# Editing a minibinder against the ribonuclease VapC

The target, the bacterial ribonuclease VapC: MAAPPMTVLLDSDVLIDILRRHPAAEAWLKRDSEVEVAVHGVVAMEIISGSTNKDDLRRNQAFLSRFTIAWPTPTEFEQAYLLLGEYHLATGINIPDCLIAATALNRGWQLFTFNLKHYRHIAGLQVNVPYTR

The starting design, a 94-residue minibinder: NETELQRLQKEAAEIFLKMQQEKFEEALKFKNAKKRLERIGLTVESVRNQMEGSGKELIEAAQKGKGVDVILAAVPPEVRKKVEEARAKEKAKQ

Predicted starting complex, target first:
């Protein structure tokens, strides 16, 4: 019986590094082929919204198909709302980061990002930097 | 039964989990920490249980060499170096 896969959640900055074939990002991802890499639905939408024509859209969709897209549950959406109320004035955190944080908190996933400013103050959130840029 | 590499990978995951748990426990020492969790729909116990469950999954996977690379940047350098050296020894045996 195989162990369950480890799931990690990528912020948009890490995902964009992978999209652009940043060497450190590719090396980091390639080393652990058995890790399930999740992308939050809001990050997937950000990638799609950056498309400049139909061919670019198809390329972005094909790229995203490599990952599990984690769509927030109604509970996670409500948690994001509560996170926004709790931390927005103190840290400047906004809606996309609150959605990402809520999913990571609710599922116990490690969040990988270079943008620690908004996340490091949320107790219980497991946030880490993935590699040196 | 365990190889040296398997043992070191498991140890790295155990250290990583312990570091995450200690960070959470330190955060709880701040005034209002429990109230802030409750305002976002969580409890101290629910967070502890979640960390322990995900930590067990990490440790089981790490023993088999899975998920280790994603945590290596976060563990102490001496732990990381031991894992990297053990990997090099295994590769050189080919």
């Amino acid at each position: 019986m195989a162990a369950p896969p480890m799931t990690v959640l990528l912020d948009s900055d890490v995902l964009i590094d992978i999209l652009r074939r940043h060497p450190a990002a590719e090396a980091w991802l390639k080393r652990d082929s058995e890790v399930e890499v999740a992308v939050h639905g809001v990050v997937a939408m950000e990638i799609i919204s950056g498309s400049t024509n139909k061919d670019d859209l198809r390329r972005n969709q094909a790229f995203l198909s490599r990952f599990t897209i984690a769509w927030p549950t109604p509970t996670e959406f409500e948690q994001a709302y509560l996170l926004l109320g709790e931390y927005h004035l103190a840290t400047g955190i906004n809606i996309p980061d609150c959605l990402i944080a809520a999913t990571a908190l609710n599922r116990g996933w490690q969040l990988f990002t270079f943008n620690l400013k908004h996340y490091r103050h949320i107790a219980g959130l497991q946030v880490n930097v993935p590699y040196t840029r | 039964n365990e190889t040296e590499l398997q043992r070191l990978q498991k140890e790295a995951a155990e250290i990583f989990l312990k570091m995450q748990q200690e960070k959470f426990e330190e955060a709880l020492k701040f005034k209002n920490a429990k109230k802030r969790l409750e305002r976002i729909g969580l409890t101290v116990e629910s967070v502890r249980n979640q960390m322990e469950g995900s930590g067990k999954e990490l440790i089981e996977a790490a023993q088999k060499g899975k998920g280790v690379d994603v945590i290596l940047a976060a563990v102490p350098p001496e732990v990381r170096k031991k894992v990297e050296e053990a990997r090099a020894k295994e590769k050189a045996k080919q």

The binder's four helices covered a broad site. Its first two faced the target's Leu82, Leu83, Glu86, Tyr87 and Ala123, along with Gln110. The third ran past Asn106, Gly108, Gln126 and Met6, while the fourth met Trp28, Arg31 and Phe112.

Every structure and outcome here was computed, not measured in a lab. Each variant was built from the best design so far, the incumbent, and compared with it.

## Met51 to Ser

The prediction for Met51 to Ser was a large drop in binding. In the binder's third helix, methionine had rested against the target's Gln126. With serine, the complex had no reliable pose, suggesting that the long, nonpolar side chain mattered.

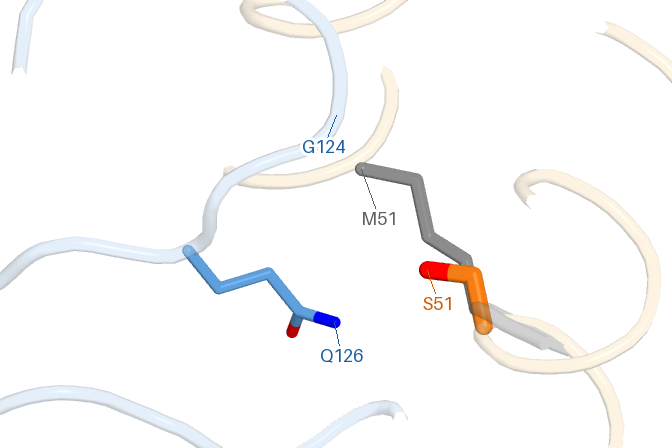
Met51 to Ser near Gly124 and Gln126, with the old side chain gray, the new one orange and target residues blue. Throughout, dashed lines are the polar contacts of just the one model drawn; the discussion ignores those that don't recur across predictions.

## Leu58 to Val

Leu58 to Val left the incumbent as much the better predicted binder. Leucine, also in the third helix, had nestled against the target's Met6, and the variant could not be placed with confidence. Valine is shorter and less comfortable in helices, either of which could have hurt.

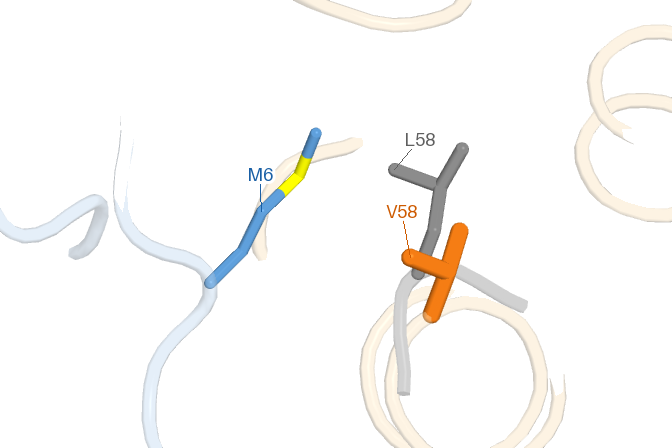
Leu58 to Val beside the target's Met6.

## Glu57 to Lys

Next came Glu57 to Lys, which badly hurt modelled binding. This third-helix glutamate had only grazed the target's Pro4, yet reversing its charge left no convincing pose. So faint a contact did not explain the loss.

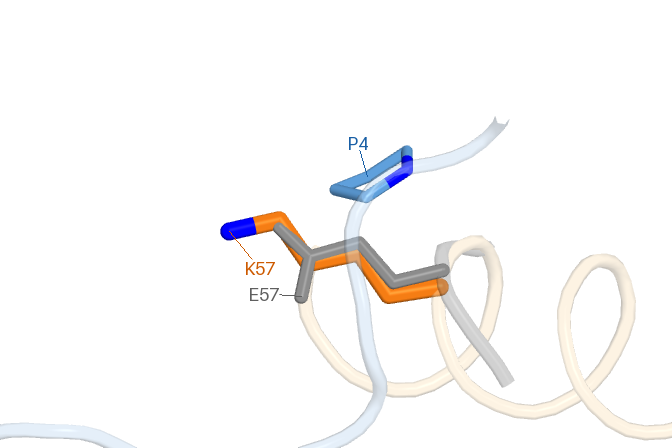
Glu57 to Lys near the target's Pro4, with the variant laid onto the earlier design's pose.

## Asp69 to Asn

When Asp69 to Asn was examined, predicted binding was enhanced. In the fourth helix, aspartate had simply leaned on the target's Arg31. Asparagine kept that contact, hydrogen-bonded to Arg31's backbone and touched the target's Asp32, to which its own backbone also bonded. An amide can donate a hydrogen bond and carries no charge to repel Asp32, which plausibly explained the gain. This variant became the incumbent.

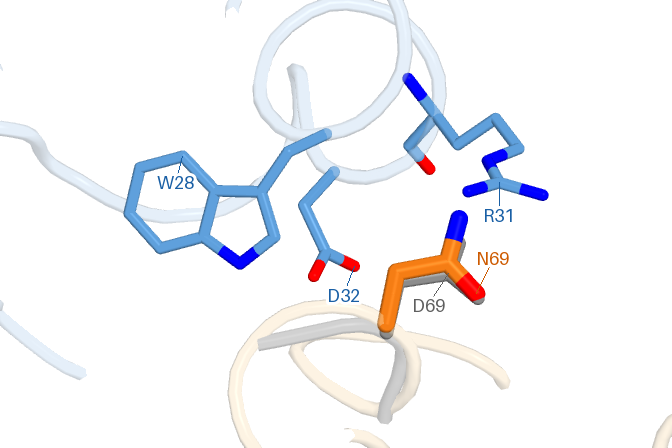
Asp69 to Asn among the target's Trp28, Arg31 and Asp32.

## Gln50 to Asp

Predicted affinity for the Gln50 to Asp variant went down. From the third helix, glutamine had hydrogen-bonded to the backbone of the target's Asn106 and lain against Gly108. The shorter aspartate merely brushed this region. The binder's Ser54 picked up a bond to Gly108's backbone, apparently too little to compensate.

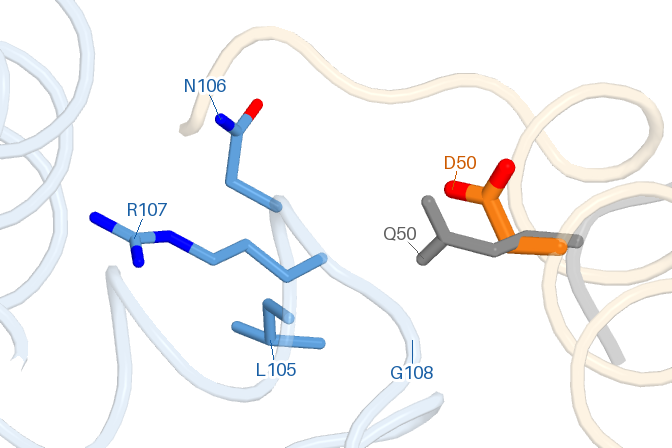
Gln50 to Asp alongside the target's Leu105 through Gly108.

## Ile40 to Ala, Val70 to Met and Ala74 to Asn

For Ile40 to Ala, Val70 to Met and Ala74 to Asn together, the call was a large rise in predicted binding. In the second helix, Ala40 kept isoleucine's contacts with the target's Leu82 and Leu83 but gave up Glu86. In the fourth, Met70 stayed against the target's Trp28 and Val35, traded Phe112 for Val8, and moved its backbone bond from Asp32 to Trp28. Asn74 settled against the target's Asn128, which alanine had hardly reached, and hydrogen-bonded to Val129's backbone.

Elsewhere, the binder's Gln20 and Gly41 gained hydrogen bonds to the target's Gln110 and Gln79, respectively, while Gln50 lost its bond to Asn106. No edit could be credited alone, and all three were carried forward.

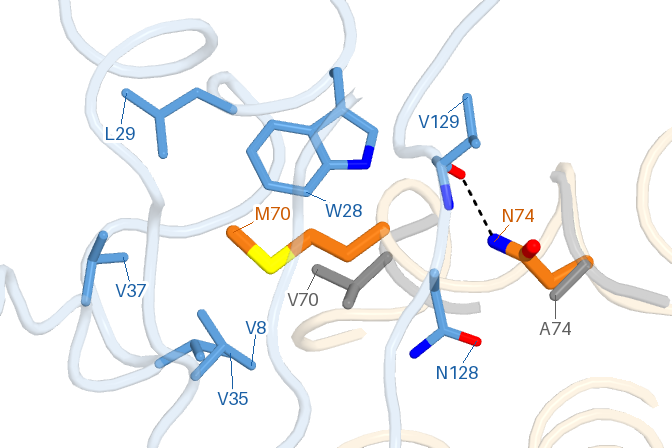
Val70 to Met and Ala74 to Asn, with target residues including Val8, Trp28, Val35, Asn128 and Val129.

## Ala73 to Asp

With Ala73 to Asp, the incumbent was outperformed as a predicted binder. This fourth-helix alanine had skimmed the target's Val129 and Pro130, whereas aspartate formed a salt bridge with Arg31. The binder's Met70 also regained the target's Phe112, although its Lys66 lost a salt bridge to Glu34. Pairing the arginine with an opposite charge was the likely benefit, and the edit was kept.

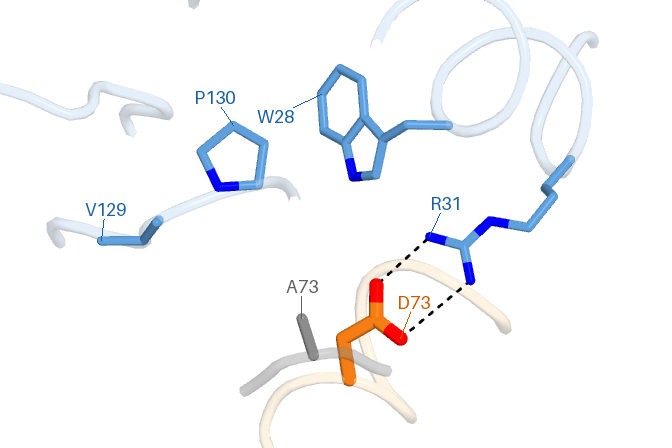
Ala73 to Asp amid the target's Trp28, Arg31, Val129 and Pro130.

## Asn69 to Arg

Asn69 to Arg did heavy damage to computed binding. The backbone bond to the target's Asp32 survived, but the side-chain bond to Arg31's backbone disappeared. The new arginine also put positive charge close to Arg31, so repulsion probably compounded the loss.

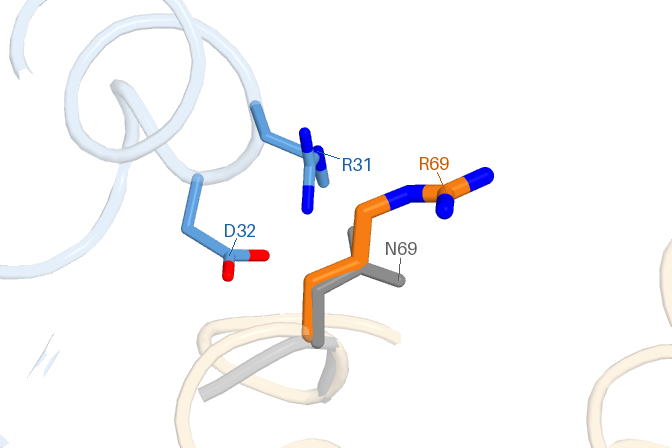
Asn69 to Arg next to the target's Arg31 and Asp32.

## Leu37 to Ala

Leu37 to Ala diminished expected binding. In the second helix, leucine had only brushed the target's Ala123, and alanine was similarly distant from Ala123 and Tyr87. Other contacts shifted, with the binder's Ala27 leaving Ala123 and its Gly41 and Leu42 losing their holds on Gln79. The leucine may have mattered by positioning its neighbors.

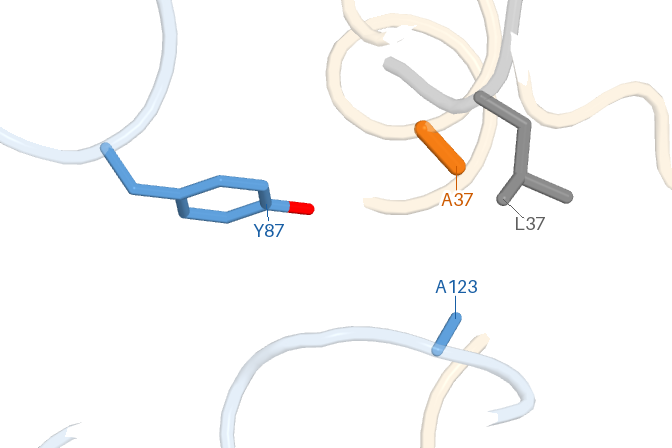
Leu37 to Ala near the target's Tyr87 and Ala123.

## Phe16 to Thr, Leu42 to Gln and Gln50 to Leu

Predicted affinity fell for the variant combining Phe16 to Thr, Leu42 to Gln and Gln50 to Leu. In the first helix, Phe16 had covered the target's Gln110, but threonine found no lasting partner. Loop residue 42 exchanged packing against the target's Gln79 and Leu105 for a hydrogen bond to Ala123's backbone. Residue 50 shifted from Asn106 and Arg107 to Leu105 and Gly108. Lost nonpolar packing was a plausible cause, though the edits could not be separated.

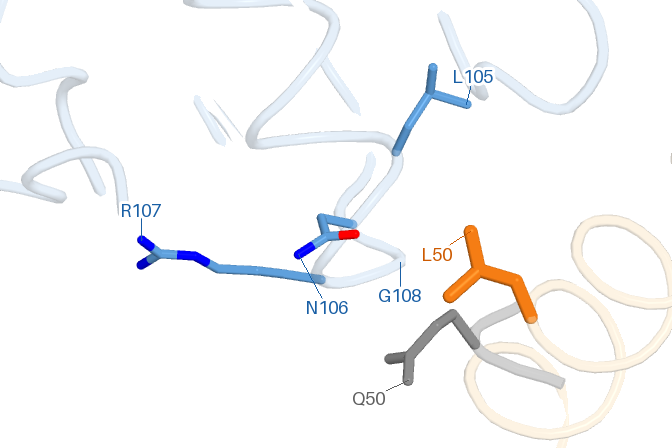
Gln50 to Leu alongside the target's Leu105 through Gly108.

## Arg36 to Val

The verdict on Arg36 to Val was a steep decline in predicted binding. From the second helix, arginine had formed a salt bridge with the target's Glu86, hydrogen-bonded to its backbone and rested on Tyr87. Valine retained only simple contact with Glu86. This acidic spot seemed to need a long, positively charged partner.

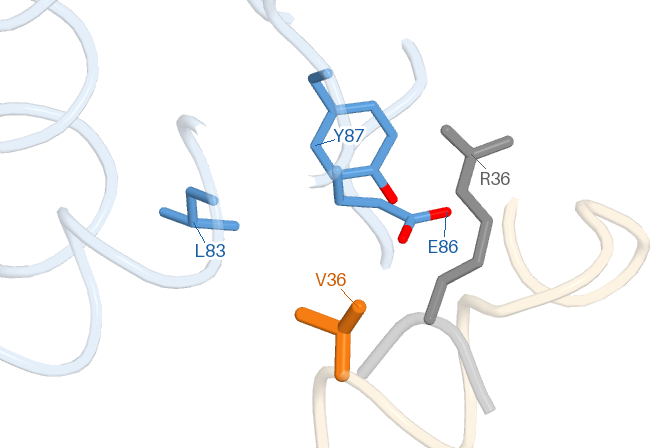
Arg36 to Val facing the target's Leu83, Glu86 and Tyr87.

## Met51 to Glu

Against Met51 to Glu, the incumbent remained by far the stronger predicted binder. Methionine had spanned the target's Gly124 and Gln126, and glutamate scarcely touched either. Taken with the serine variant, this suggested that the spot favored nonpolar packing, which neither polar replacement supplied.

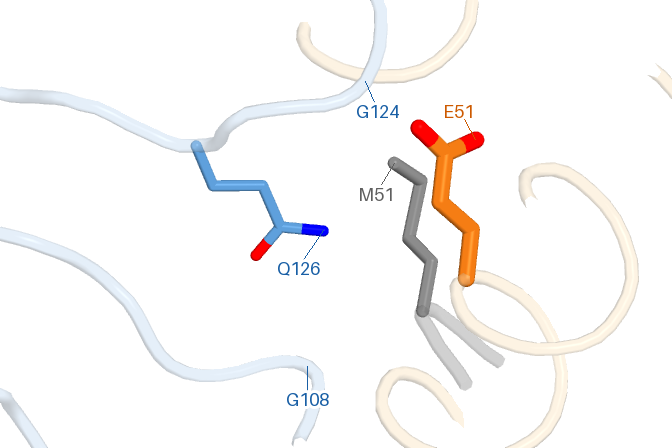
Met51 to Glu near the target's Gly108, Gly124 and Gln126.

## Asn69 to Ser

Asn69 to Ser hurt modelled binding. Serine still touched the target's Arg31 and kept the backbone bond to Asp32, but lost the hydrogen bond to Arg31's backbone. Aspartate, arginine and serine had all lacked that bond and all trailed asparagine, pointing to the amide's reach and ability to donate.

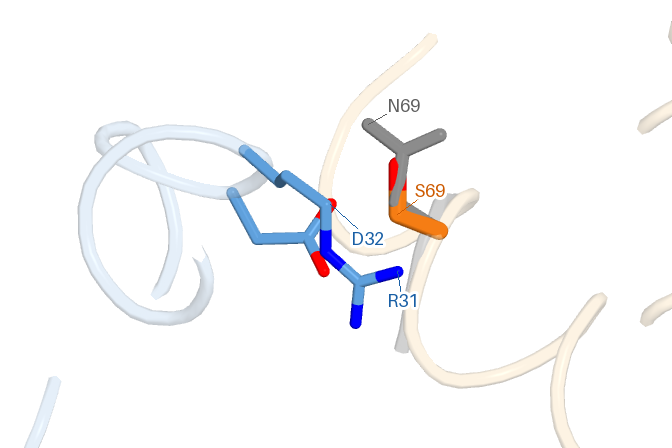
Asn69 to Ser next to the target's Arg31 and Asp32.

## Leu37 to Phe

Computed binding was reduced by Leu37 to Phe. The ring made fuller contact with the target's Ala123 than leucine had. However, the binder's Leu42 came away from Gln79, and its Val47 from Leu105 and Gly124. The added bulk may have bought one contact by disturbing others.

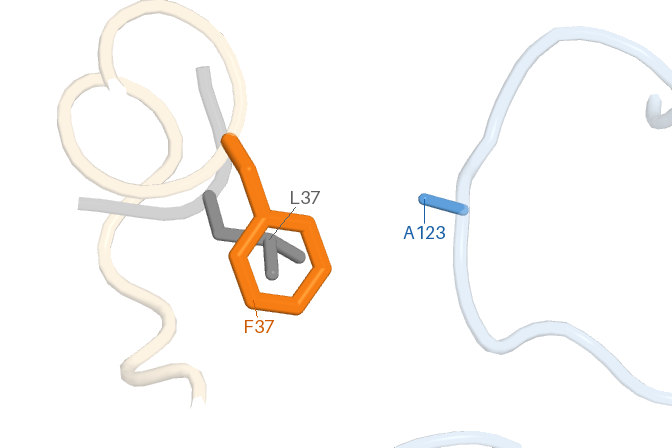
Leu37 to Phe beside the target's Ala123.

## Glu60 to Ala

Predicted affinity for the Glu60 to Ala variant stayed about the same. This third-helix glutamate had skimmed the target's Ala3 and Pro4, and alanine skimmed only Ala3. The acid apparently contributed little, and the incumbent stood.

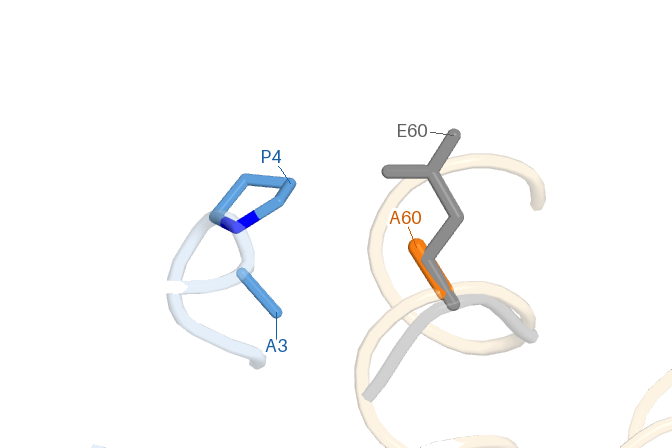
Glu60 to Ala near the target's Ala3 and Pro4.

## Glu60 to Gln

The forecast for Glu60 to Gln was essentially flat binding. Glutamine sat more firmly against the target's Pro4 than glutamate had, but this peripheral contact seemed to add little. The edit was not adopted.

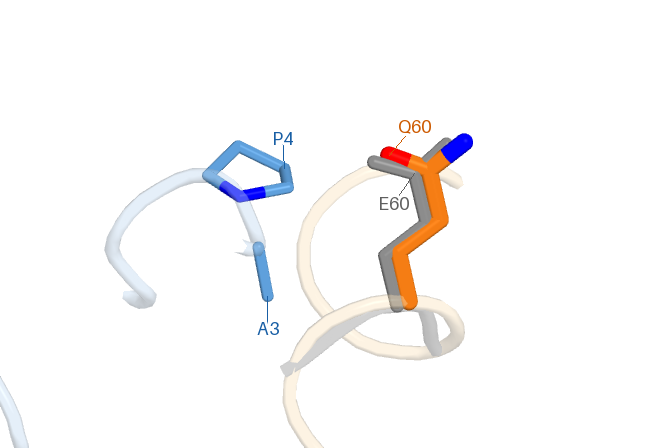
Glu60 to Gln near the target's Ala3 and Pro4.

## Leu37 to Val

Leu37 to Val roughly matched the incumbent as a predicted binder and did not replace it. Like leucine, valine just grazed the target's Ala123. With alanine and phenylalanine both having fared worse, the position appeared to prefer a medium-sized nonpolar side chain.

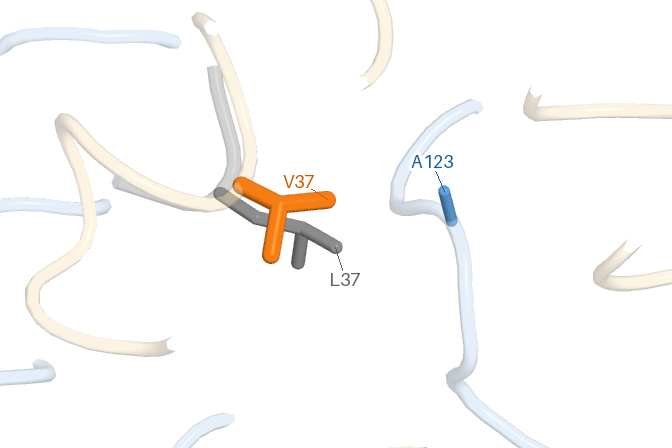
Leu37 to Val beside the target's Ala123.

## Glu57 to Ser

Glu57 to Ser made little difference to expected binding, and the incumbent stayed. Glutamate had by now settled against the target's Pro4, and serine replaced that contact with a hydrogen bond to Pro4's backbone. Negative charge therefore looked dispensable here. The earlier loss may have reflected lysine's positive charge or length, though it came in a different design.

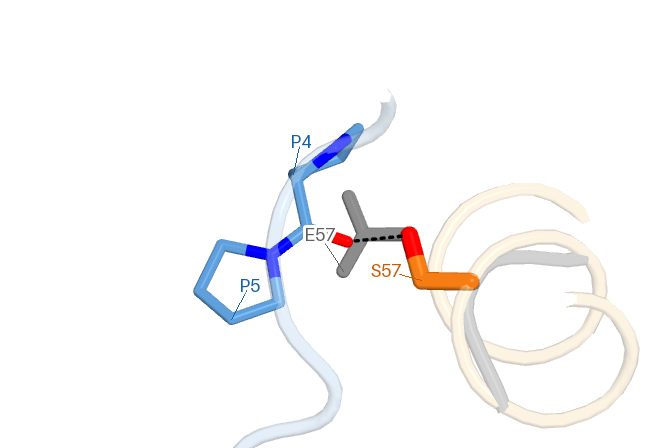
Glu57 to Ser near the target's Pro4 and Pro5.

## The final design

The best design overall carried Ile40 to Ala, Asp69 to Asn, Val70 to Met, Ala73 to Asp and Ala74 to Asn. It had a confidently modelled interface and was predicted to bind far better than the start.

Its sequence: NETELQRLQKEAAEIFLKMQQEKFEEALKFKNAKKRLERAGLTVESVRNQMEGSGKELIEAAQKGKGVNMILDNVPPEVRKKVEEARAKEKAKQ

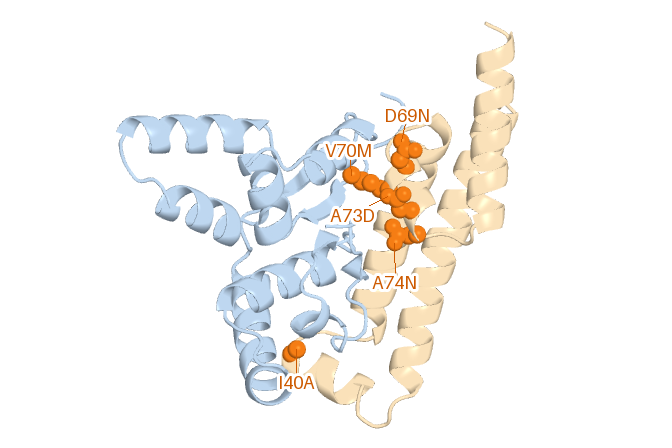
The final complex, with the target pale blue, the binder pale orange and side chains that differ from the start as orange spheres.

## What this target wants from a binder

The predictions favored two charge pairs: the binder's Arg36 with the target's Glu86, and its Asp73 with Arg31. They also favored asparagine at binder position 69, bonded to Arg31's backbone.

Nonpolar side chains with enough reach were preferred at binder positions 51 and 58, with methionine over the target's Gly124 and Gln126 and leucine against Met6. Met70 filled the patch around the target's Trp28, Val35 and Phe112, although its benefit was seen only together with Ala40 and Asn74. Position 37 suited leucine or valine, while position 60 tolerated both replacements tried.

The predictions argued against arginine at binder position 69, lysine at 57, aspartate at 50, polar residues at 51, and very small or bulky side chains at 37.